Mutations in a nanobody designed against the copper chaperone CopZ

Target, CopZ from Luteimonas (possibly one domain of the protein): MEFHVRLGENRIDLGAVEDALQSLDPAALADLDLATRTLRVSTSLDEARIAACLARTGFAVDAGAIERQPSTCCGGCGG

Starting nanobody, 126 residues: QVQLVESGGGLVQAGGSLRLSCAASGRTDDIHIVGWFRQAPGKEREIVGAILWRSGSTYYADSVRGRVTISRDYAQNTVYLQMNSLKPEDTAVYYCAAKVSKDVRFPLREEDFDYWGQGTQVTVSS

The site combined target loops at residues 7–13 and 34–35 with neighbouring helix and strand. Numbering is sequential along each chain and follows no antibody scheme. In the starting binder, Leu52, Tyr59, Val104 and Phe106 together covered the target's hydrophobic Leu32 and Leu34. Binder Ser57, Lys102 and Val104 hydrogen-bonded to the target backbone, while binder Arg54 and Asp103 formed salt bridges with target Glu18 and Arg11, respectively. All structures and binding changes here were computed, and none was checked by measurement.

Each step mutated the reference, meaning the best binder up to that point.

Step 1 combined Ser57Trp and Val104Trp, and predicted affinity fell far below that of the starting design. Ser57 had hydrogen-bonded to the backbone of target Leu32 and Leu34, and Val104 had rested against Leu32 while pairing with the backbone of target Ile12. The variant could not be placed reliably, perhaps because one or both close-fitting positions lacked room for tryptophan.

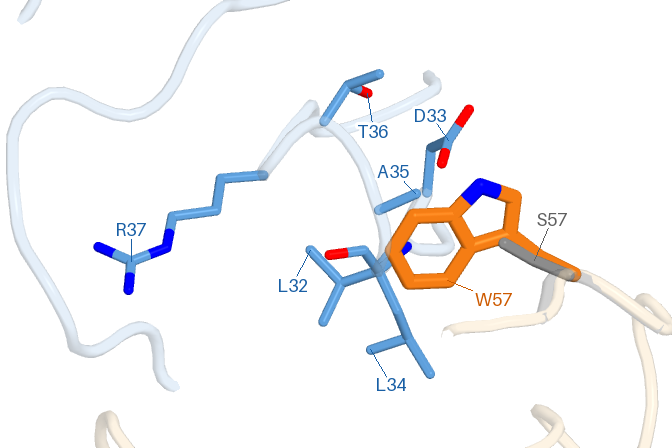
Ser57Trp, laid onto the earlier design's pose, with the old side chain gray, the new one orange and target residues Leu32 to Arg37 blue. Dashes in these pictures mark polar contacts in a single prediction; a bond that most other predictions lack is treated as absent in the text.

Step 2, Ser55Asn with Asp103Arg, was predicted to outperform the reference. Ser55 had only grazed target Asp31 and Leu32, whereas the longer asparagine hydrogen-bonded to the Leu32 backbone. Reversing the charge at binder position 103 moved its packing and salt bridge from target Arg11 to Asp13. Either change could have supplied the gain, and both were carried forward.

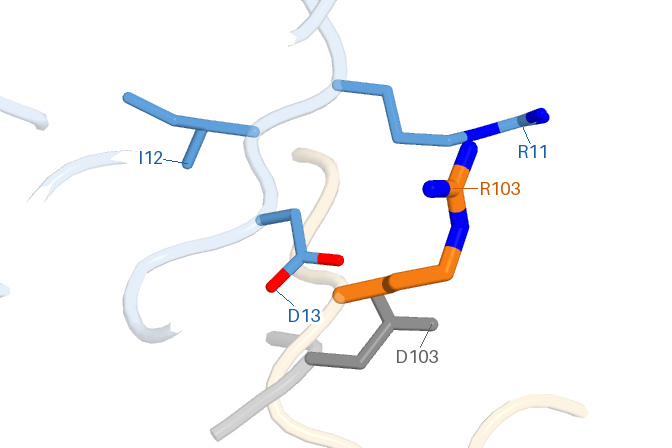
Asp103Arg beside target Arg11, Ile12 and Asp13.

After Thr58Leu and Phe106Ile in step 3, the modelled interface was plausibly far less stable. Thr58 had made only marginal contact with target Leu34 and Ala35, but Phe106 had lain against target Leu34 and Arg37. No dependable binding mode emerged. Loss of the ring seemed the likelier cause, although the mutations were not separated.

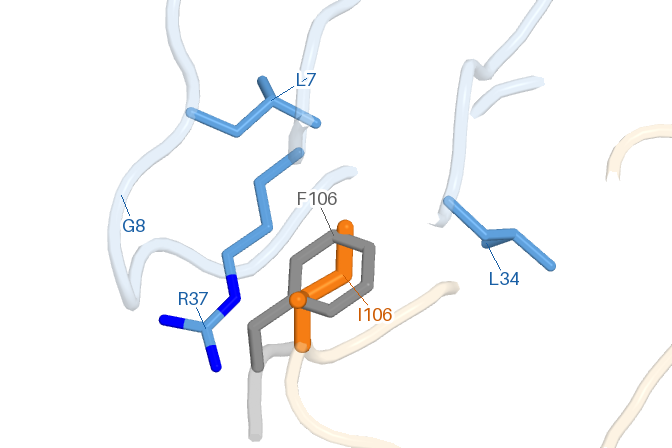
Phe106Ile with target Leu7, Gly8, Leu34 and Arg37.

As for Asn55Ser and Lys102Gly in step 4, the binder was expected to bind far worse. Asn55 and Lys102 had hydrogen-bonded to the backbone of target Leu32 and Leu14, respectively, and the variant's placement was uncertain. Lys102 had used its own main chain, which glycine retains, so added flexibility in CDR3 may have compounded the loss of the asparagine.

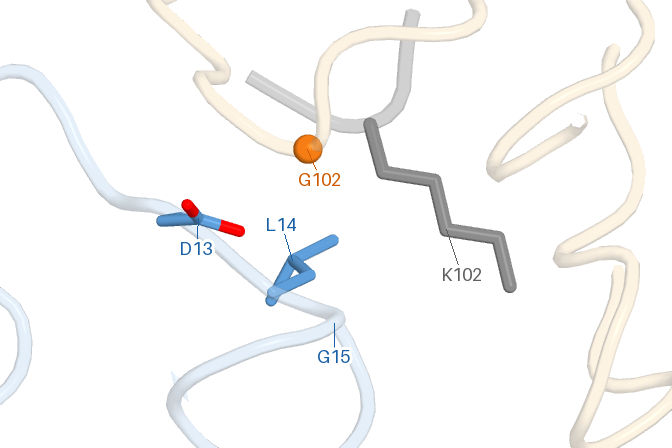
Lys102Gly next to target Asp13, Leu14 and Gly15.

Once Leu52Phe and Phe106Ser were made in step 5, the predicted interaction was severely undermined. Leu52 had covered target Leu32 and Leu34, with Phe106 also meeting Leu34. The new contacts could not be established, but crowding at one position, lost hydrophobic surface at the other, or both could have spoiled this patch.

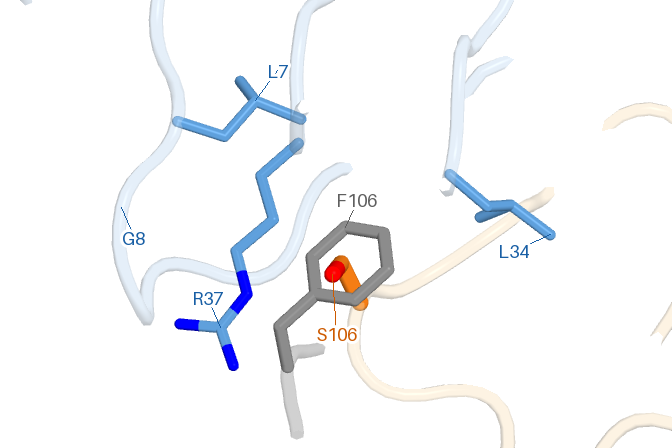
Phe106Ser near target Leu7, Gly8, Leu34 and Arg37.

With Phe106Asn alone in step 6, the nanobody became a far weaker binder in the prediction, with no well-defined position on the target. This isolated the importance of Phe106. A small polar amide probably could not replace a broad ring lying against target Leu34 and the long side chain of Arg37.

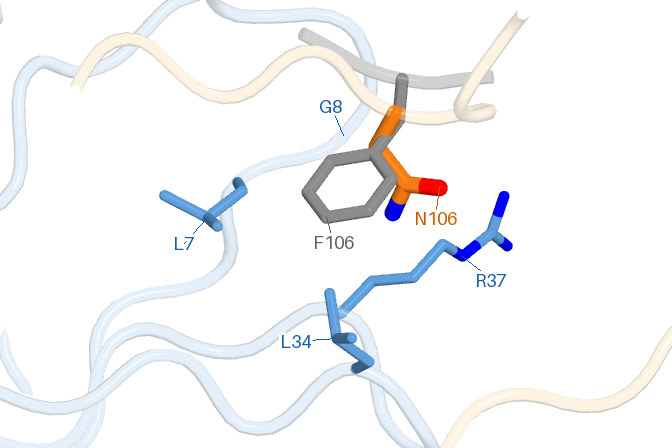
Phe106Asn with target Leu7, Gly8, Leu34 and Arg37.

Step 7 paired Ser57Tyr with Phe106Asp, and computed affinity dropped sharply. The mutations removed the serine that had bonded to the target Leu34 backbone and the ring that had covered target Leu34 and Arg37. Aspartate might in principle pair with that arginine, but no trustworthy complex appeared to support the idea.

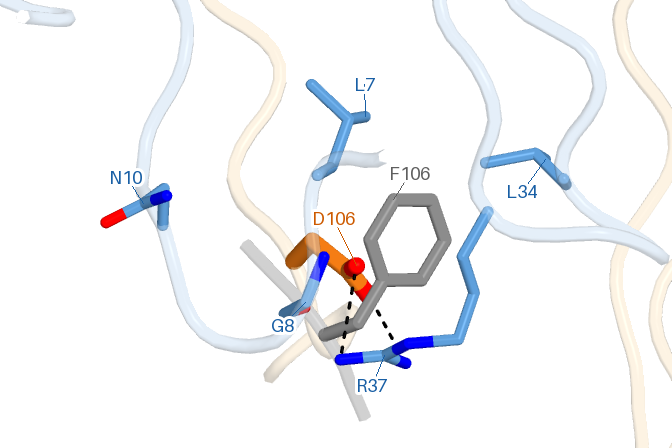
Phe106Asp among target Leu7, Asn10, Leu34 and Arg37.

Step 8, Pro107Asp, was predicted to underperform the reference by a wide margin. Pro107 had scarcely reached target Arg37, so its contacts did not explain why the variant had no settled placement. Proline restricts the backbone, and it may have held the neighbouring Phe106 in position.

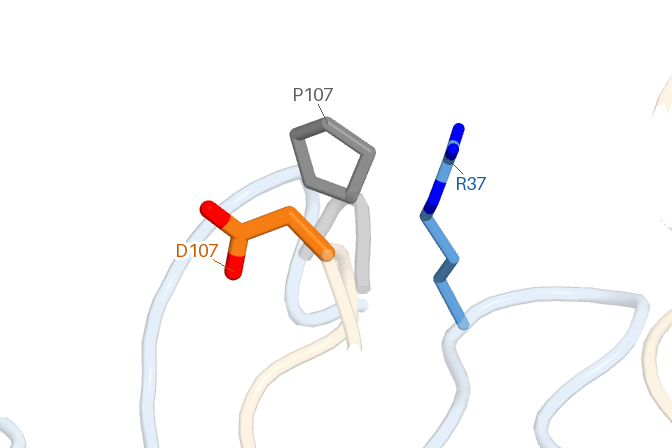
Pro107Asp beside target Arg37.

After His32Phe in step 9, the modelled interface was plausibly more stable. This CDR1 histidine had only brushed target Leu14, whereas phenylalanine packed against both Leu14 and Leu32 of the target. Binder Lys102 also picked up contact with target Gly15. A nonpolar ring probably suited these leucines better than the polar imidazole, and the variant became the reference.

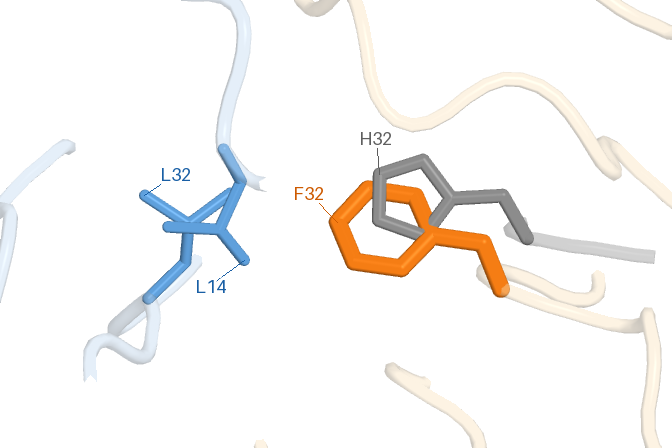
Binder His32Phe with target Leu14 and Leu32.

As for Val104Ala in step 10, predicted binding ended up worse. Alanine kept the main-chain hydrogen bond with target Ile12 but no longer reached target Leu32, and binder Lys102 lost its contact with target Gly15. Valine's branched side chain therefore appeared to add useful packing beyond the backbone pairing.

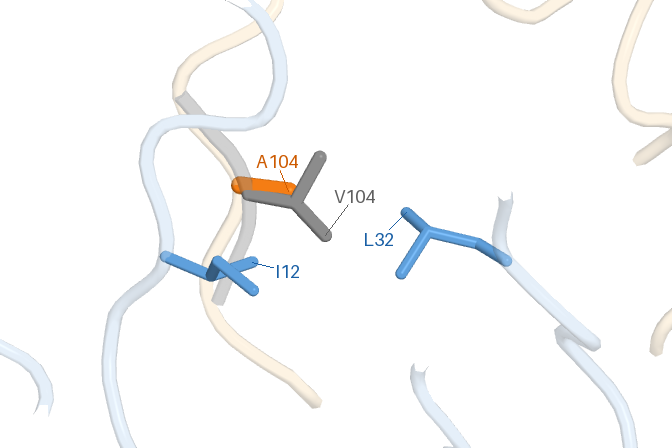
Val104Ala near target Ile12 and Leu32.

Once Asn55Gln and Phe106Tyr were made in step 11, the computed interaction was greatly weakened. In the reference, Asn55 had packed against target Asp31 and hydrogen-bonded to both it and the target Leu32 backbone, while Phe106 still met target Leu34 and Arg37. The mutations added just a methylene and a hydroxyl, yet left no reliable arrangement, suggesting a tight fit at one or both sites.

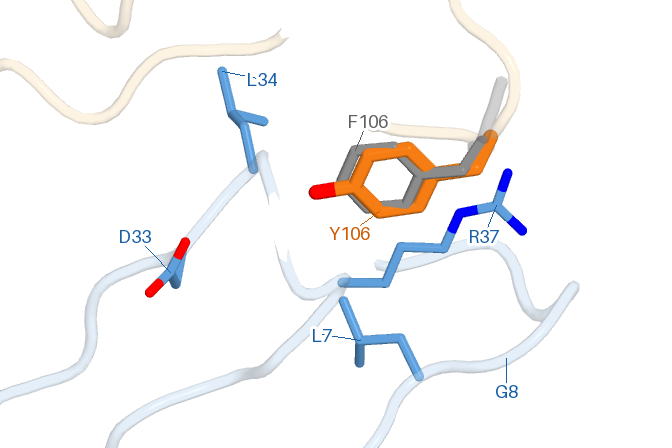
Phe106Tyr among target Leu7, Asp33, Leu34 and Arg37.

With Trp53Arg and Arg105Gln in step 12, the nanobody became a tighter predicted binder. Neither residue at binder position 53 touched the target consistently. Arg105 had packed against target Arg11, bringing two positive charges together. Glutamine kept the packing and added a hydrogen bond to the backbone of target Glu9. That bond and the relief of repulsion offered the likeliest explanation, though Arg53 could have contributed. Both mutations were retained.

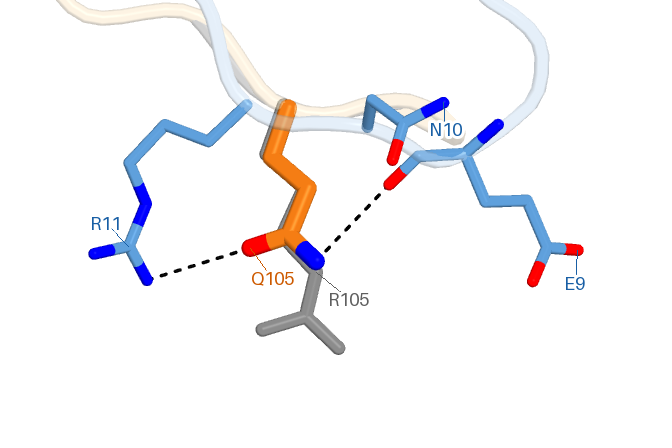
Arg105Gln beside target Glu9, Asn10 and Arg11.

Step 13 introduced Val100Thr, and predicted affinity was neither clearly raised nor lowered. Neither of these similarly shaped residues made lasting contact with the target. Binder Lys102 regained its contact with target Gly15 without evident benefit, and the reference kept Val100.

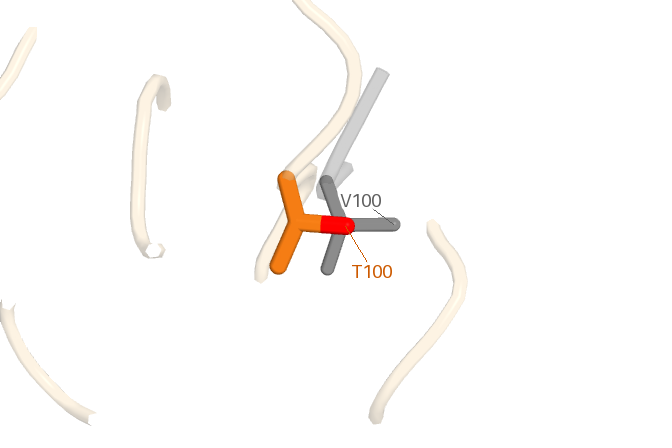
Val100Thr, with no target residue close enough to be drawn.

Step 14, Asp29Ser with Tyr59Phe, roughly matched the reference in predicted binding. Binder position 29 had no persistent target contact before or after. Phe59 lay against target Leu34 as tyrosine had, suggesting that the hydroxyl mattered little. Neither mutation was kept.

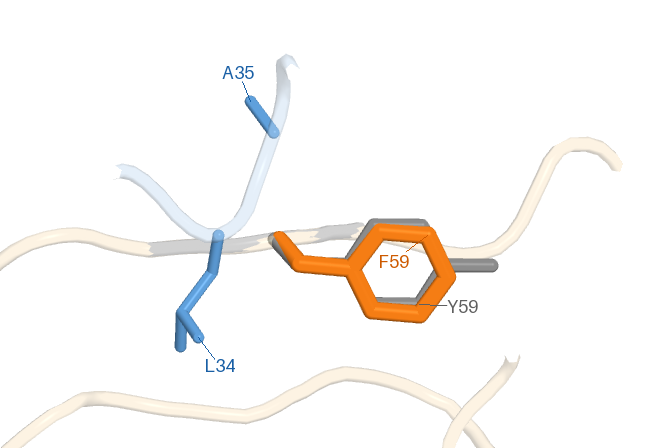
Tyr59Phe next to target Leu34 and Ala35.

After Phe32Asp and Asn55Ile in step 15, the modelled interface was plausibly much less stable. A charge replaced the ring that had covered target Leu14 and Leu32, and isoleucine's side chain could not reproduce the hydrogen bonds to target Asp31 and the Leu32 backbone. Either mismatch might explain why no credible complex was found.

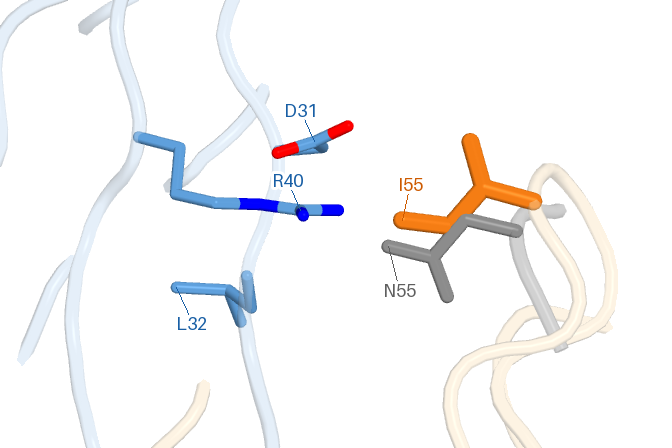
Asn55Ile with target Asp31, Leu32 and Arg40.

As for Arg54Ser and Asn55Gln in step 16, the binder was expected to bind worse. Arg54 had formed salt bridges with target Glu18 and Asp31 and a hydrogen bond to the target Ala30 backbone, none of which serine kept. Gln55 still touched Asp31 but lost asparagine's hydrogen bonds. Both losses probably mattered. Because Gln55 allowed a defined complex here, Tyr106 became the stronger suspect for the larger drop in step 11.

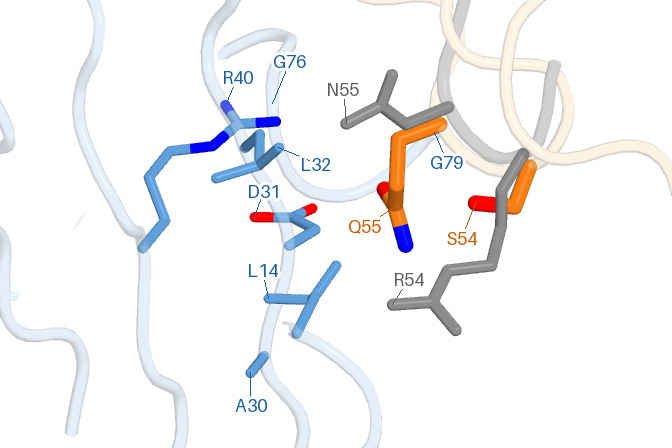
Arg54Ser and Asn55Gln near target Leu14, Ala30, Asp31, Leu32 and Arg40.

The best design was the one from step 12, carrying His32Phe, Trp53Arg, Ser55Asn, Asp103Arg and Arg105Gln. It was predicted to bind far better than the start, with moderate confidence in its interface.

Final sequence: QVQLVESGGGLVQAGGSLRLSCAASGRTDDIFIVGWFRQAPGKEREIVGAILRRNGSTYYADSVRGRVTISRDYAQNTVYLQMNSLKPEDTAVYYCAAKVSKRVQFPLREEDFDYWGQGTQVTVSS

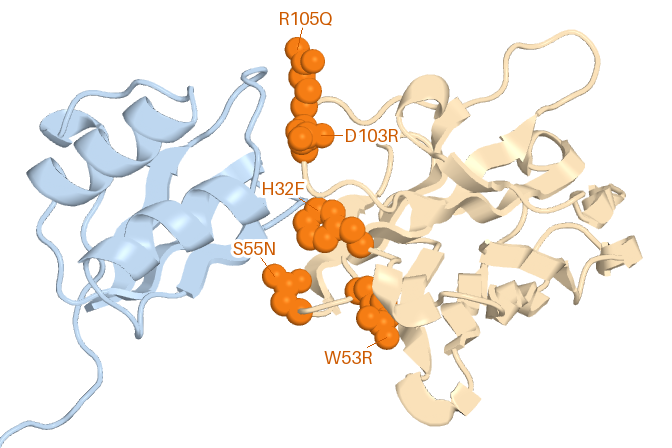
The whole final complex, with the target pale blue, the binder pale orange and side chains that differ from the start as orange spheres.

Overall, the predictions favored closely fitted hydrophobic cover for target Leu14, Leu32 and Leu34, supplied by binder Phe32, Leu52, Val104, Phe106 and an aromatic ring at 59. Phe106 also met target Leu7 and Arg37 in the final model, and every variant that replaced it fared far worse, though only asparagine was tried alone.

Around that patch, they favored binder Arg54 facing the target's acidic Glu18 and Asp31, with short hydrogen-bonding side chains, Asn55 and Ser57, along the target backbone. In CDR3, Lys102 and Val104 supplied main-chain pairing, Arg103 sat against target Asp13 (without its earlier salt bridge), and neutral Gln105 lay beside target Arg11. The predictions argued against shrinking binder Val104 or putting aspartate in place of Pro107. Less certainly, because the mutations came in pairs, they disfavored bulky rings at binder positions 52, 57 and 104, glycine at 102, a negative charge at 32 and a positive charge at 105.